# Minibinder variants against a Caudoviricetes DUF7768 domain-containing protein

How does a binder grip a helix whose exposed face is largely alanine? This site on a DUF7768 domain-containing protein from Caudoviricetes offers a stretch of small methyl groups, bordered by isoleucines, tyrosines and charged side chains and running into a loop and a strand. An 84-residue helical minibinder has to match both its shape and its mixed polarity.

Target sequence: MTDHAKTKALMDVLAEMNKQDSKWGADRDQHPFLWQVILGEEFGEVCQAILHDEFGGSHAGTAREELVQVAAVALQFIEQYDRLSGIQKSETKNKLVILESPFAATNGYTVQENIDYARKCVRHSLSLGEAPIASHLLYTQDGILDDNIPEERQWGIDAGLAWKEVAHGSVVYTDRGISKGMEYGIAAAIAAGLTVEYRSIEEK

Starting binder sequence: MTLLEKIALRIVSLSDDDLRAEVQKLIDAEDSEFALQFSFIMLNVINELRIEAKAKGDTKRAAQLKQKTQIVFSGFFYLYKKLQ

Predicted starting complex, target first:
Amino acid sequence: MTDHAKTKALMDVLAEMNKQDSKWGADRDQHPFLWQVILGEEFGEVCQAILHDEFGGSHAGTAREELVQVAAVALQFIEQYDRLSGIQKSETKNKLVILESPFAATNGYTVQENIDYARKCVRHSLSLGEAPIASHLLYTQDGILDDNIPEERQWGIDAGLAWKEVAHGSVVYTDRGISKGMEYGIAAAIAAGLTVEYRSIEEK
Amino acid sequence: MTLLEKIALRIVSLSDDDLRAEVQKLIDAEDSEFALQFSFIMLNVINELRIEAKAKGDTKRAAQLKQKTQIVFSGFFYLYKKLQ
Repeated sequence: MTDHAKTKALMDVLAEMNKQDSKWGADRDQHPFLWQVILGEEFGEVCQAILHDEFGGSHAGTAREELVQVAAVALQFIEQYDRLSGIQKSETKNKLVILESPFAATNGYTVQENIDYARKCVRHSLSLGEAPIASHLLYTQDGILDDNIPEERQWGIDAGLAWKEVAHGSVVYTDRGISKGMEYGIAAAIAAGLTVEYRSIEEK
Repeated sequence: MTLLEKIALRIVSLSDDDLRAEVQKLIDAEDSEFALQFSFIMLNVINELRIEAKAKGDTKRAAQLKQKTQIVFSGFFYLYKKLQ
């Protein structure tokens, strides 16, 4: 009811911002006149689309896409103002990370040993100022999903993958090896364009 | 870099068409476990190259590497599901 449409719109704008960062570089500082020109050009595309919707033309049906681009550019310009005013994200913005560590007893450790290790990894990620999510800890808890039931395992995997659309990165803890499930999560993160960082918390 | 990582680097540096051919060879390989592992190494090598390209502001190279990621991931995904 209230915010499904709002959430979709914001997610689309965030995805466009990430696409533009990949294409032109994140955190660009540009003269405000250049930002103004870029915004003006994008708004002109919205205007063209609306006119073509009304009177016909090759750009009919593109207004929403162009509005998403306008919003993305505007947010990048806002980010510049925040950087210049000293409102940086360094201390108040925890990096959202997907945390990878073993779960299944295929690495020479029991499931419980892998859970205990995963909890240590989450604590370590928190100590670095990150906001980790370990879907393999969350969804496999008693009363949620049974990892031994193939359909429920897939349900949890799909839910975990959805987090990659909003995460800033992925962090992989390697002390207990990299399982096939972790390989899939890492590969999916790479395919989604996330930075993947490998870590160790045990002395070796 | 390990030997496998050096080989992966050379393969992911091929044209997209040649890379697709190499990925098809991995899909068709008798040793699917090795093929899965090698495709995973290729993805990590591409990830490192993308990090370098983004650090240099080379957005064209980053976009090219994103396309290569999709090519290799399709093979990785096939192999992963095959071995489930």

However reasonable they look, all structures and binding effects described here are computed, not measured. Each variant is made from the template, meaning the best design so far, and is compared with it.

## 1. L3E

The replacement L3E leaves computed binding about the same. Position 3 lies in the binder's first helix, where neither leucine nor glutamate keeps steady contact with the target, which probably explains why the added charge matters so little. The template keeps L3.

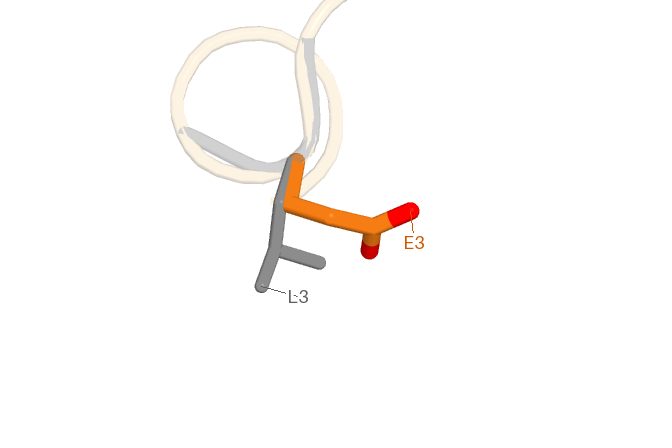
L3E, with no target residue near enough to draw; close-ups show the old side chain in gray, the new one in orange and target residues in blue. Throughout, dashed lines are the polar contacts of just the one model drawn; only those that persist from model to model count as bonds in the text.

## 2. T59M, A62L and F73W

Together, T59M, A62L and F73W bring a predicted gain, and this variant becomes the template. All lie in binder helix 4, but positions 59 and 62 make no lasting target contact before or after. W73 covers target A187, A188 and A191, as phenylalanine did.

Elsewhere, binder R50 gains a hydrogen bond to the backbone of target G193, while binder T69 and F76 lose contact with target A191 and E183, respectively. A broader ring may suit the alanine surface, but the gain cannot be assigned to any one replacement.

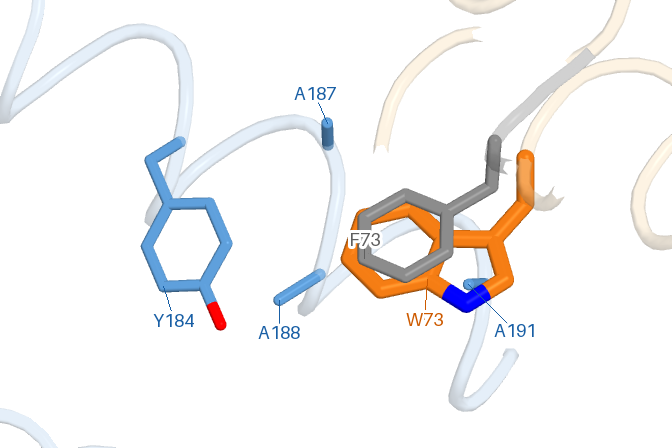
F73W beside target Y184, A187, A188 and A191.

## 3. M59T

Restoring threonine with M59T is predicted to be tolerated, with no clear change in rank. Neither side chain engages the target steadily, so methionine appears unnecessary for the preceding gain. The template retains M59.

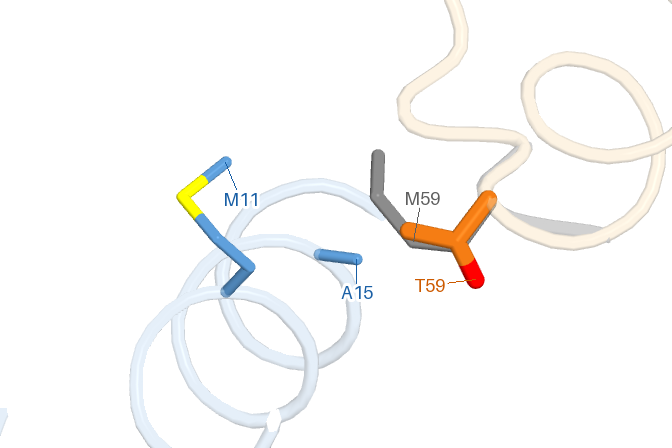
M59T with target M11 and A15.

## 4. F77D

With F77D, the modelled interface improves greatly. In binder helix 4, phenylalanine rested against target Y184, whereas aspartate forms a hydrogen bond with it. Binder Y80 also gains a hydrogen bond to the backbone of target K180, and binder N47 now touches target V196. A carboxylate is a good acceptor for a tyrosine hydroxyl, so this spot may suit a polar partner better than another ring. D77 is carried forward.

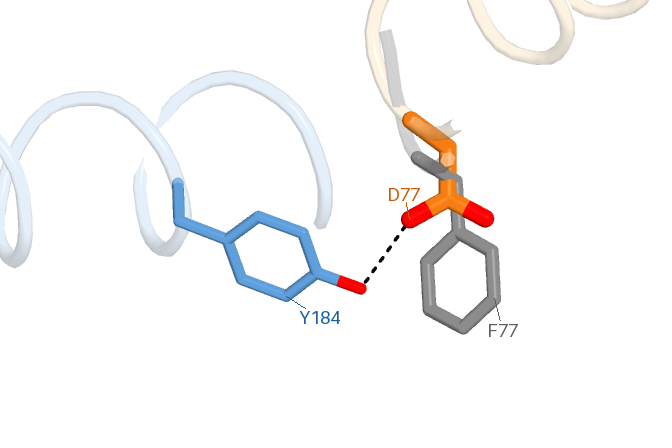
F77D beside target Y184.

## 5. F76M

F76M produces a large predicted loss. The binder's helix 4 phenylalanine lies against target Y184 and A187, but methionine reaches only A187. Binder N44 also loses its packing against target Y198, and binder N47 its hold on target V196. A flexible chain seems a poor substitute for a flat ring that helps seat the wider interface. F76 stays.

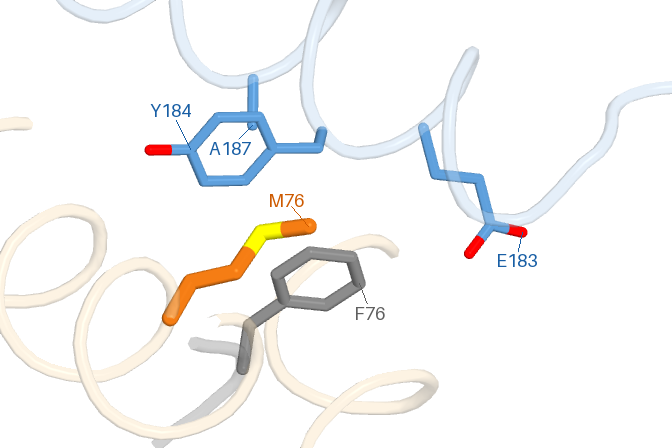
F76M with target E183, Y184 and A187.

## 6. F40L

The F40L variant ranks lower than the template. From binder helix 3, phenylalanine spans target E183 and I186, while the smaller leucine keeps only E183. A new hydrogen bond from binder Q37 to target E183 apparently does not make up for the lost nonpolar contact. The template is unchanged.

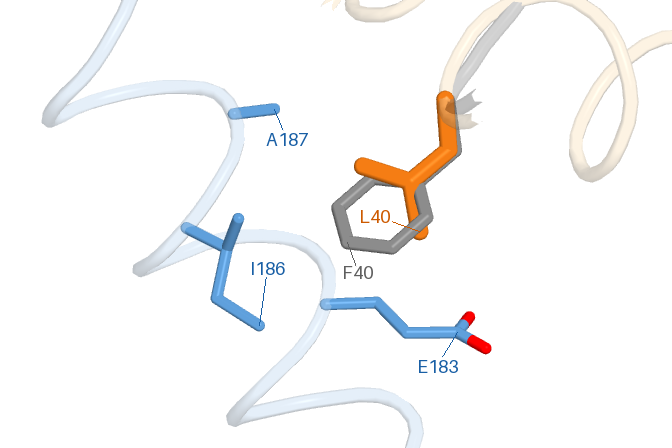
F40L with target E183, I186 and A187.

## 7. F40K, L43Y and F76H

Computed binding goes down sharply when F40K, L43Y and F76H are combined. In the template, these binder positions cover target E183, Y184, I186, A187 and I190. The variant cannot be placed reliably, so its contacts are unknown. Adding charge and polarity to a largely nonpolar patch is a plausible cause, though the individual effects cannot be separated. None is kept.

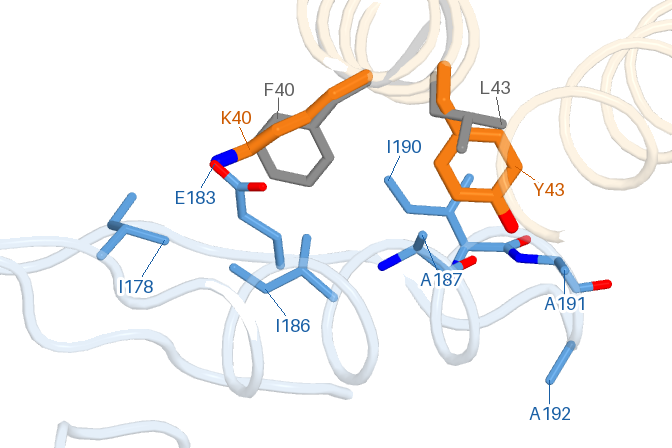
L43Y and F40K overlaid on the template's pose, near target residues including E183, I186, A187 and I190.

## 8. W73L

W73L is predicted to be severely damaging. The template's tryptophan lies across target Y184, A187, A188 and A191, and with leucine no dependable binding arrangement emerges. Since both phenylalanine and tryptophan sit on this surface, the alanines probably need a broad aromatic face to cover them. W73 remains.

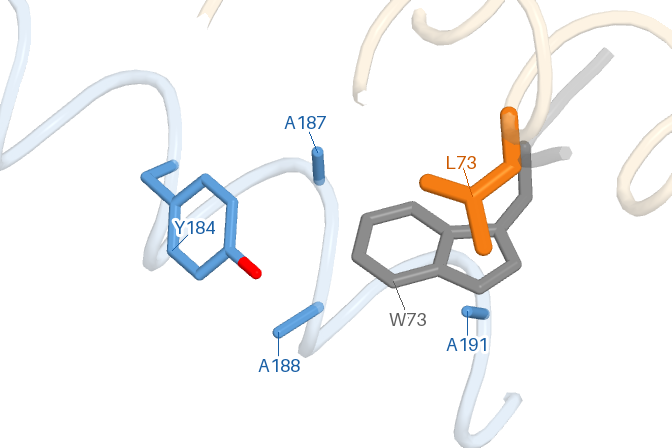
W73L with target Y184, A187, A188 and A191.

## 9. F40Y, N44W and T69Y

With F40Y, N44W and T69Y, the modelled interface deteriorates. Binder Y40 keeps target E183 but loses I186, and W44 only grazes target Y198, with which asparagine formed a hydrogen bond. Binder Y69 retains target I190, adding contact with A191 and a hydrogen bond to the A187 backbone.

The binder shifts, gaining a salt bridge from its K81 to target D158 while its L43 leaves target A187 and I190. The combined bulk may push it out of place, and the variant is set aside.

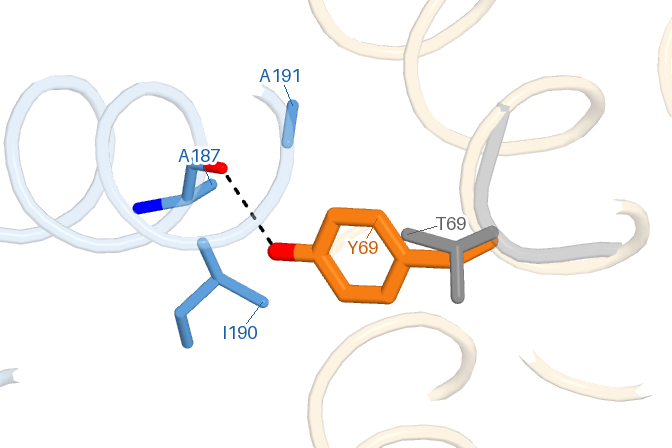
T69Y with target A187, I190 and A191.

## 10. N44F

On its own, N44F ranks far lower. The asparagine in binder helix 3 both touches and hydrogen-bonds to target Y198. Phenylalanine instead meets target L34 in a shifted pose, and binder L43 again loses target A187 and I190. Both variants with a ring at position 44 move the binder, suggesting that a compact polar side chain helps hold it in register. The template keeps N44.

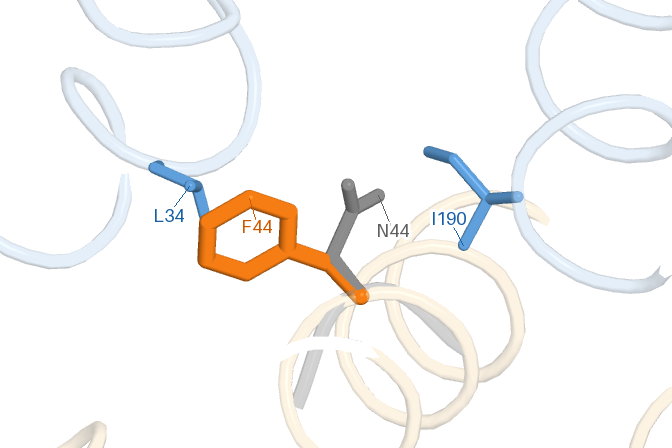
N44F with target L34 and I190.

## 11. T69A

Computed binding goes up with T69A. Alanine preserves threonine's contact with target I190, binder K66 comes to rest on target G193, and binder Q70 loses its hydrogen bond to the target A191 backbone. A small nonpolar side chain may let helix 4 settle more comfortably against the end of the target helix. This variant becomes the template.

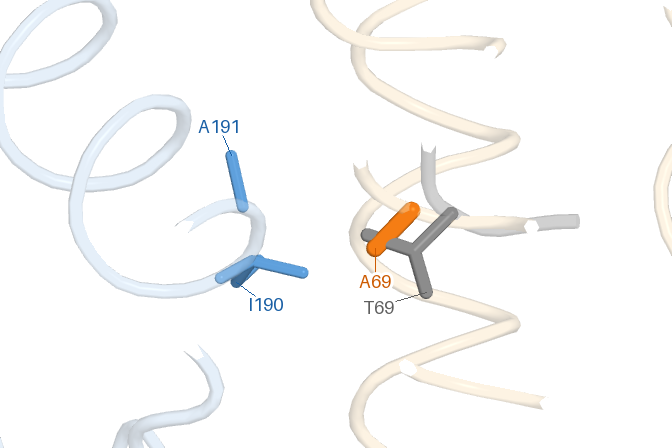
T69A beside target I190 and A191.

## 12. L36A, D77F and Y80A

Combining L36A, D77F and Y80A gives a large predicted loss. Binder position 36 has no stable target contact in either form. F77 trades the hydrogen bond to target Y184 for packing, and A80 still touches Y184 but gives up tyrosine's packing and backbone hydrogen bond with target K180. Variant 4 makes the loss of aspartate a likely contributor, although the other replacements may add to it. The template stands.

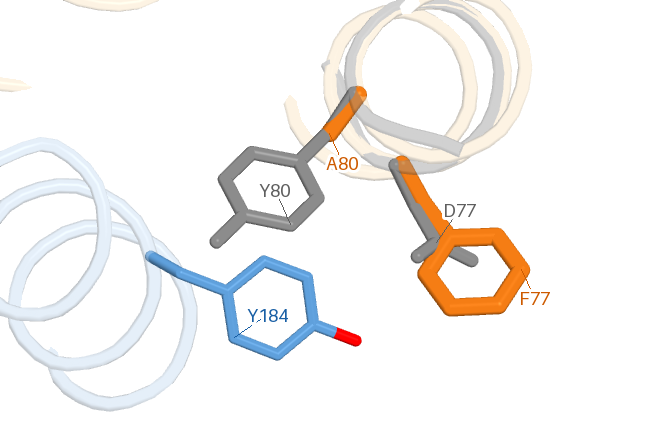
Y80A and D77F beside target Y184.

## 13. R50M, L62A and W73F

The variant carrying R50M, L62A and W73F ranks about level with the template. Binder M50 lies against target G193 and T195, without arginine's hydrogen bonds to the I190 and L194 backbone. Binder K54 moves its hydrogen bond from target T195 to the G193 backbone. F73 covers the same target residues as tryptophan, and position 62 still has no steady partner.

Either ring thus appears workable at position 73, though opposing effects could be cancelling. The replacements are not carried forward.

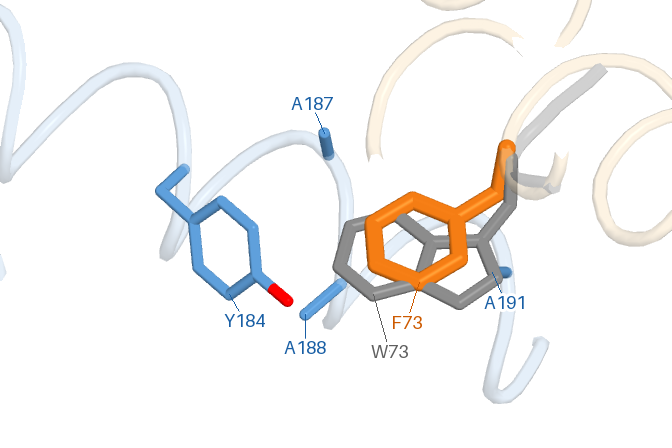
W73F with target Y184, A187, A188 and A191.

## 14. E33R, I51A and F76N

Under E33R, I51A and F76N, the modelled interface deteriorates badly. In the template, binder E33 forms a salt bridge with target K180, I51 touches target T195, and F76 covers target E183, Y184 and A187. The variant's position on the target is too uncertain to assign contacts. Charge repulsion and reduced nonpolar surface could both contribute, and the template stays as it is.

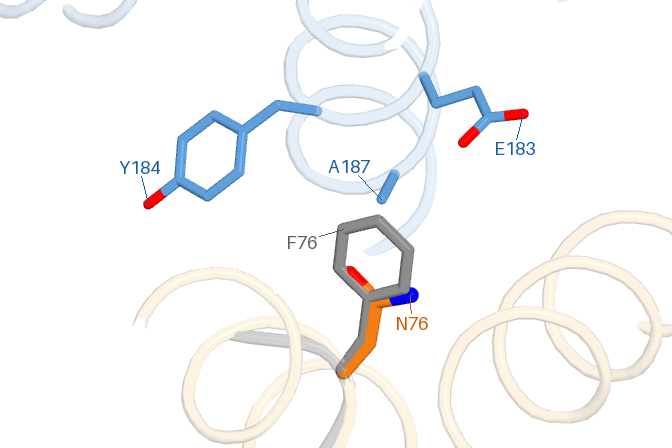
F76N overlaid on the template's pose, with target E183, Y184 and A187.

## 15. A69E

A69E sends computed binding steeply down. Alanine sits against target I190, whereas glutamate merely brushes I190, A191 and G193. Binder K66 loses target G193, although binder Q70 regains its bond to the target A191 backbone. A long, charged side chain probably fits poorly in this close, nonpolar spot. A69 is retained.

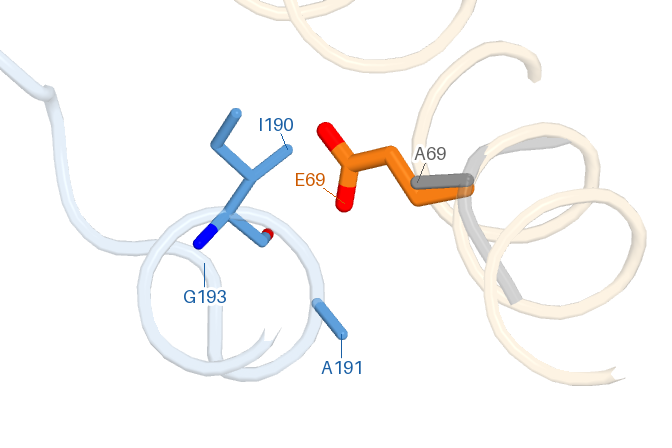
A69E with target I190, A191 and G193.

## 16. N47P

N47P is predicted to be damaging. Proline keeps contact with target I190 but loses asparagine's packing and backbone hydrogen bond with V196. Binder N44 and R50 also lose hydrogen bonds to target Y198 and L194, respectively, and binder I51 leaves target T195. Proline cannot donate a hydrogen bond and may distort helix 3, which would account for the neighbouring losses. N47 stays.

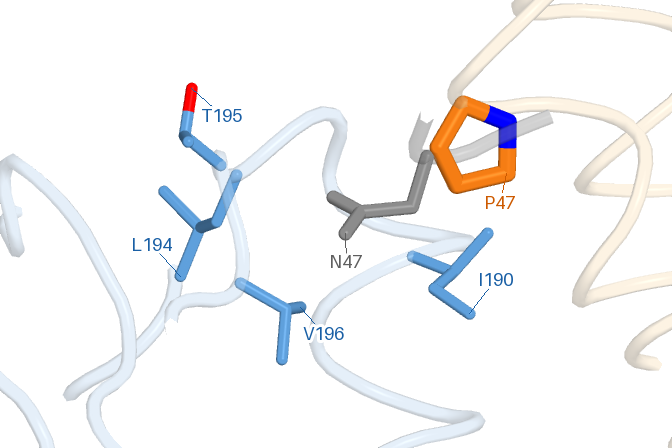
N47P with target I190, L194, T195 and V196.

## What the predictions favor

The best design overall is variant 11, which ranks far higher than the start and carries T59M, A62L, T69A, F73W and F77D.

Final binder sequence: MTLLEKIALRIVSLSDDDLRAEVQKLIDAEDSEFALQFSFIMLNVINELRIEAKAKGDMKRLAQLKQKAQIVWSGFDYLYKKLQ

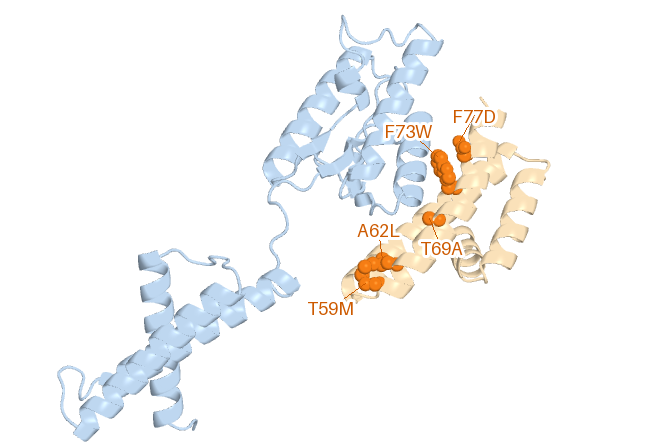
The final complex, with the target in pale blue, the binder in pale orange and side chains that differ from the start as orange spheres.

The predictions favor a nonpolar centre on binder helices 3 and 4. It has tryptophan or phenylalanine at 73 over the target's alanines, phenylalanine at 76 and 40, and a small alanine at 69 against target I190. L43 completes this patch, though it is never varied alone.

Around that centre, they favor polar partners: binder D77 for target Y184, N44 for target Y198, and N47 for the target V196 backbone. Binder E33 and Y80 engage target K180, and R50 reaches the backbone around the target loop, but their separate contributions are unresolved. Binder positions 3 and 59 appear permissive.

The choices to avoid are non-aromatic side chains at binder positions 40, 73 and 76, rings at 44, phenylalanine at 77, a long charged residue at 69, and proline at 47.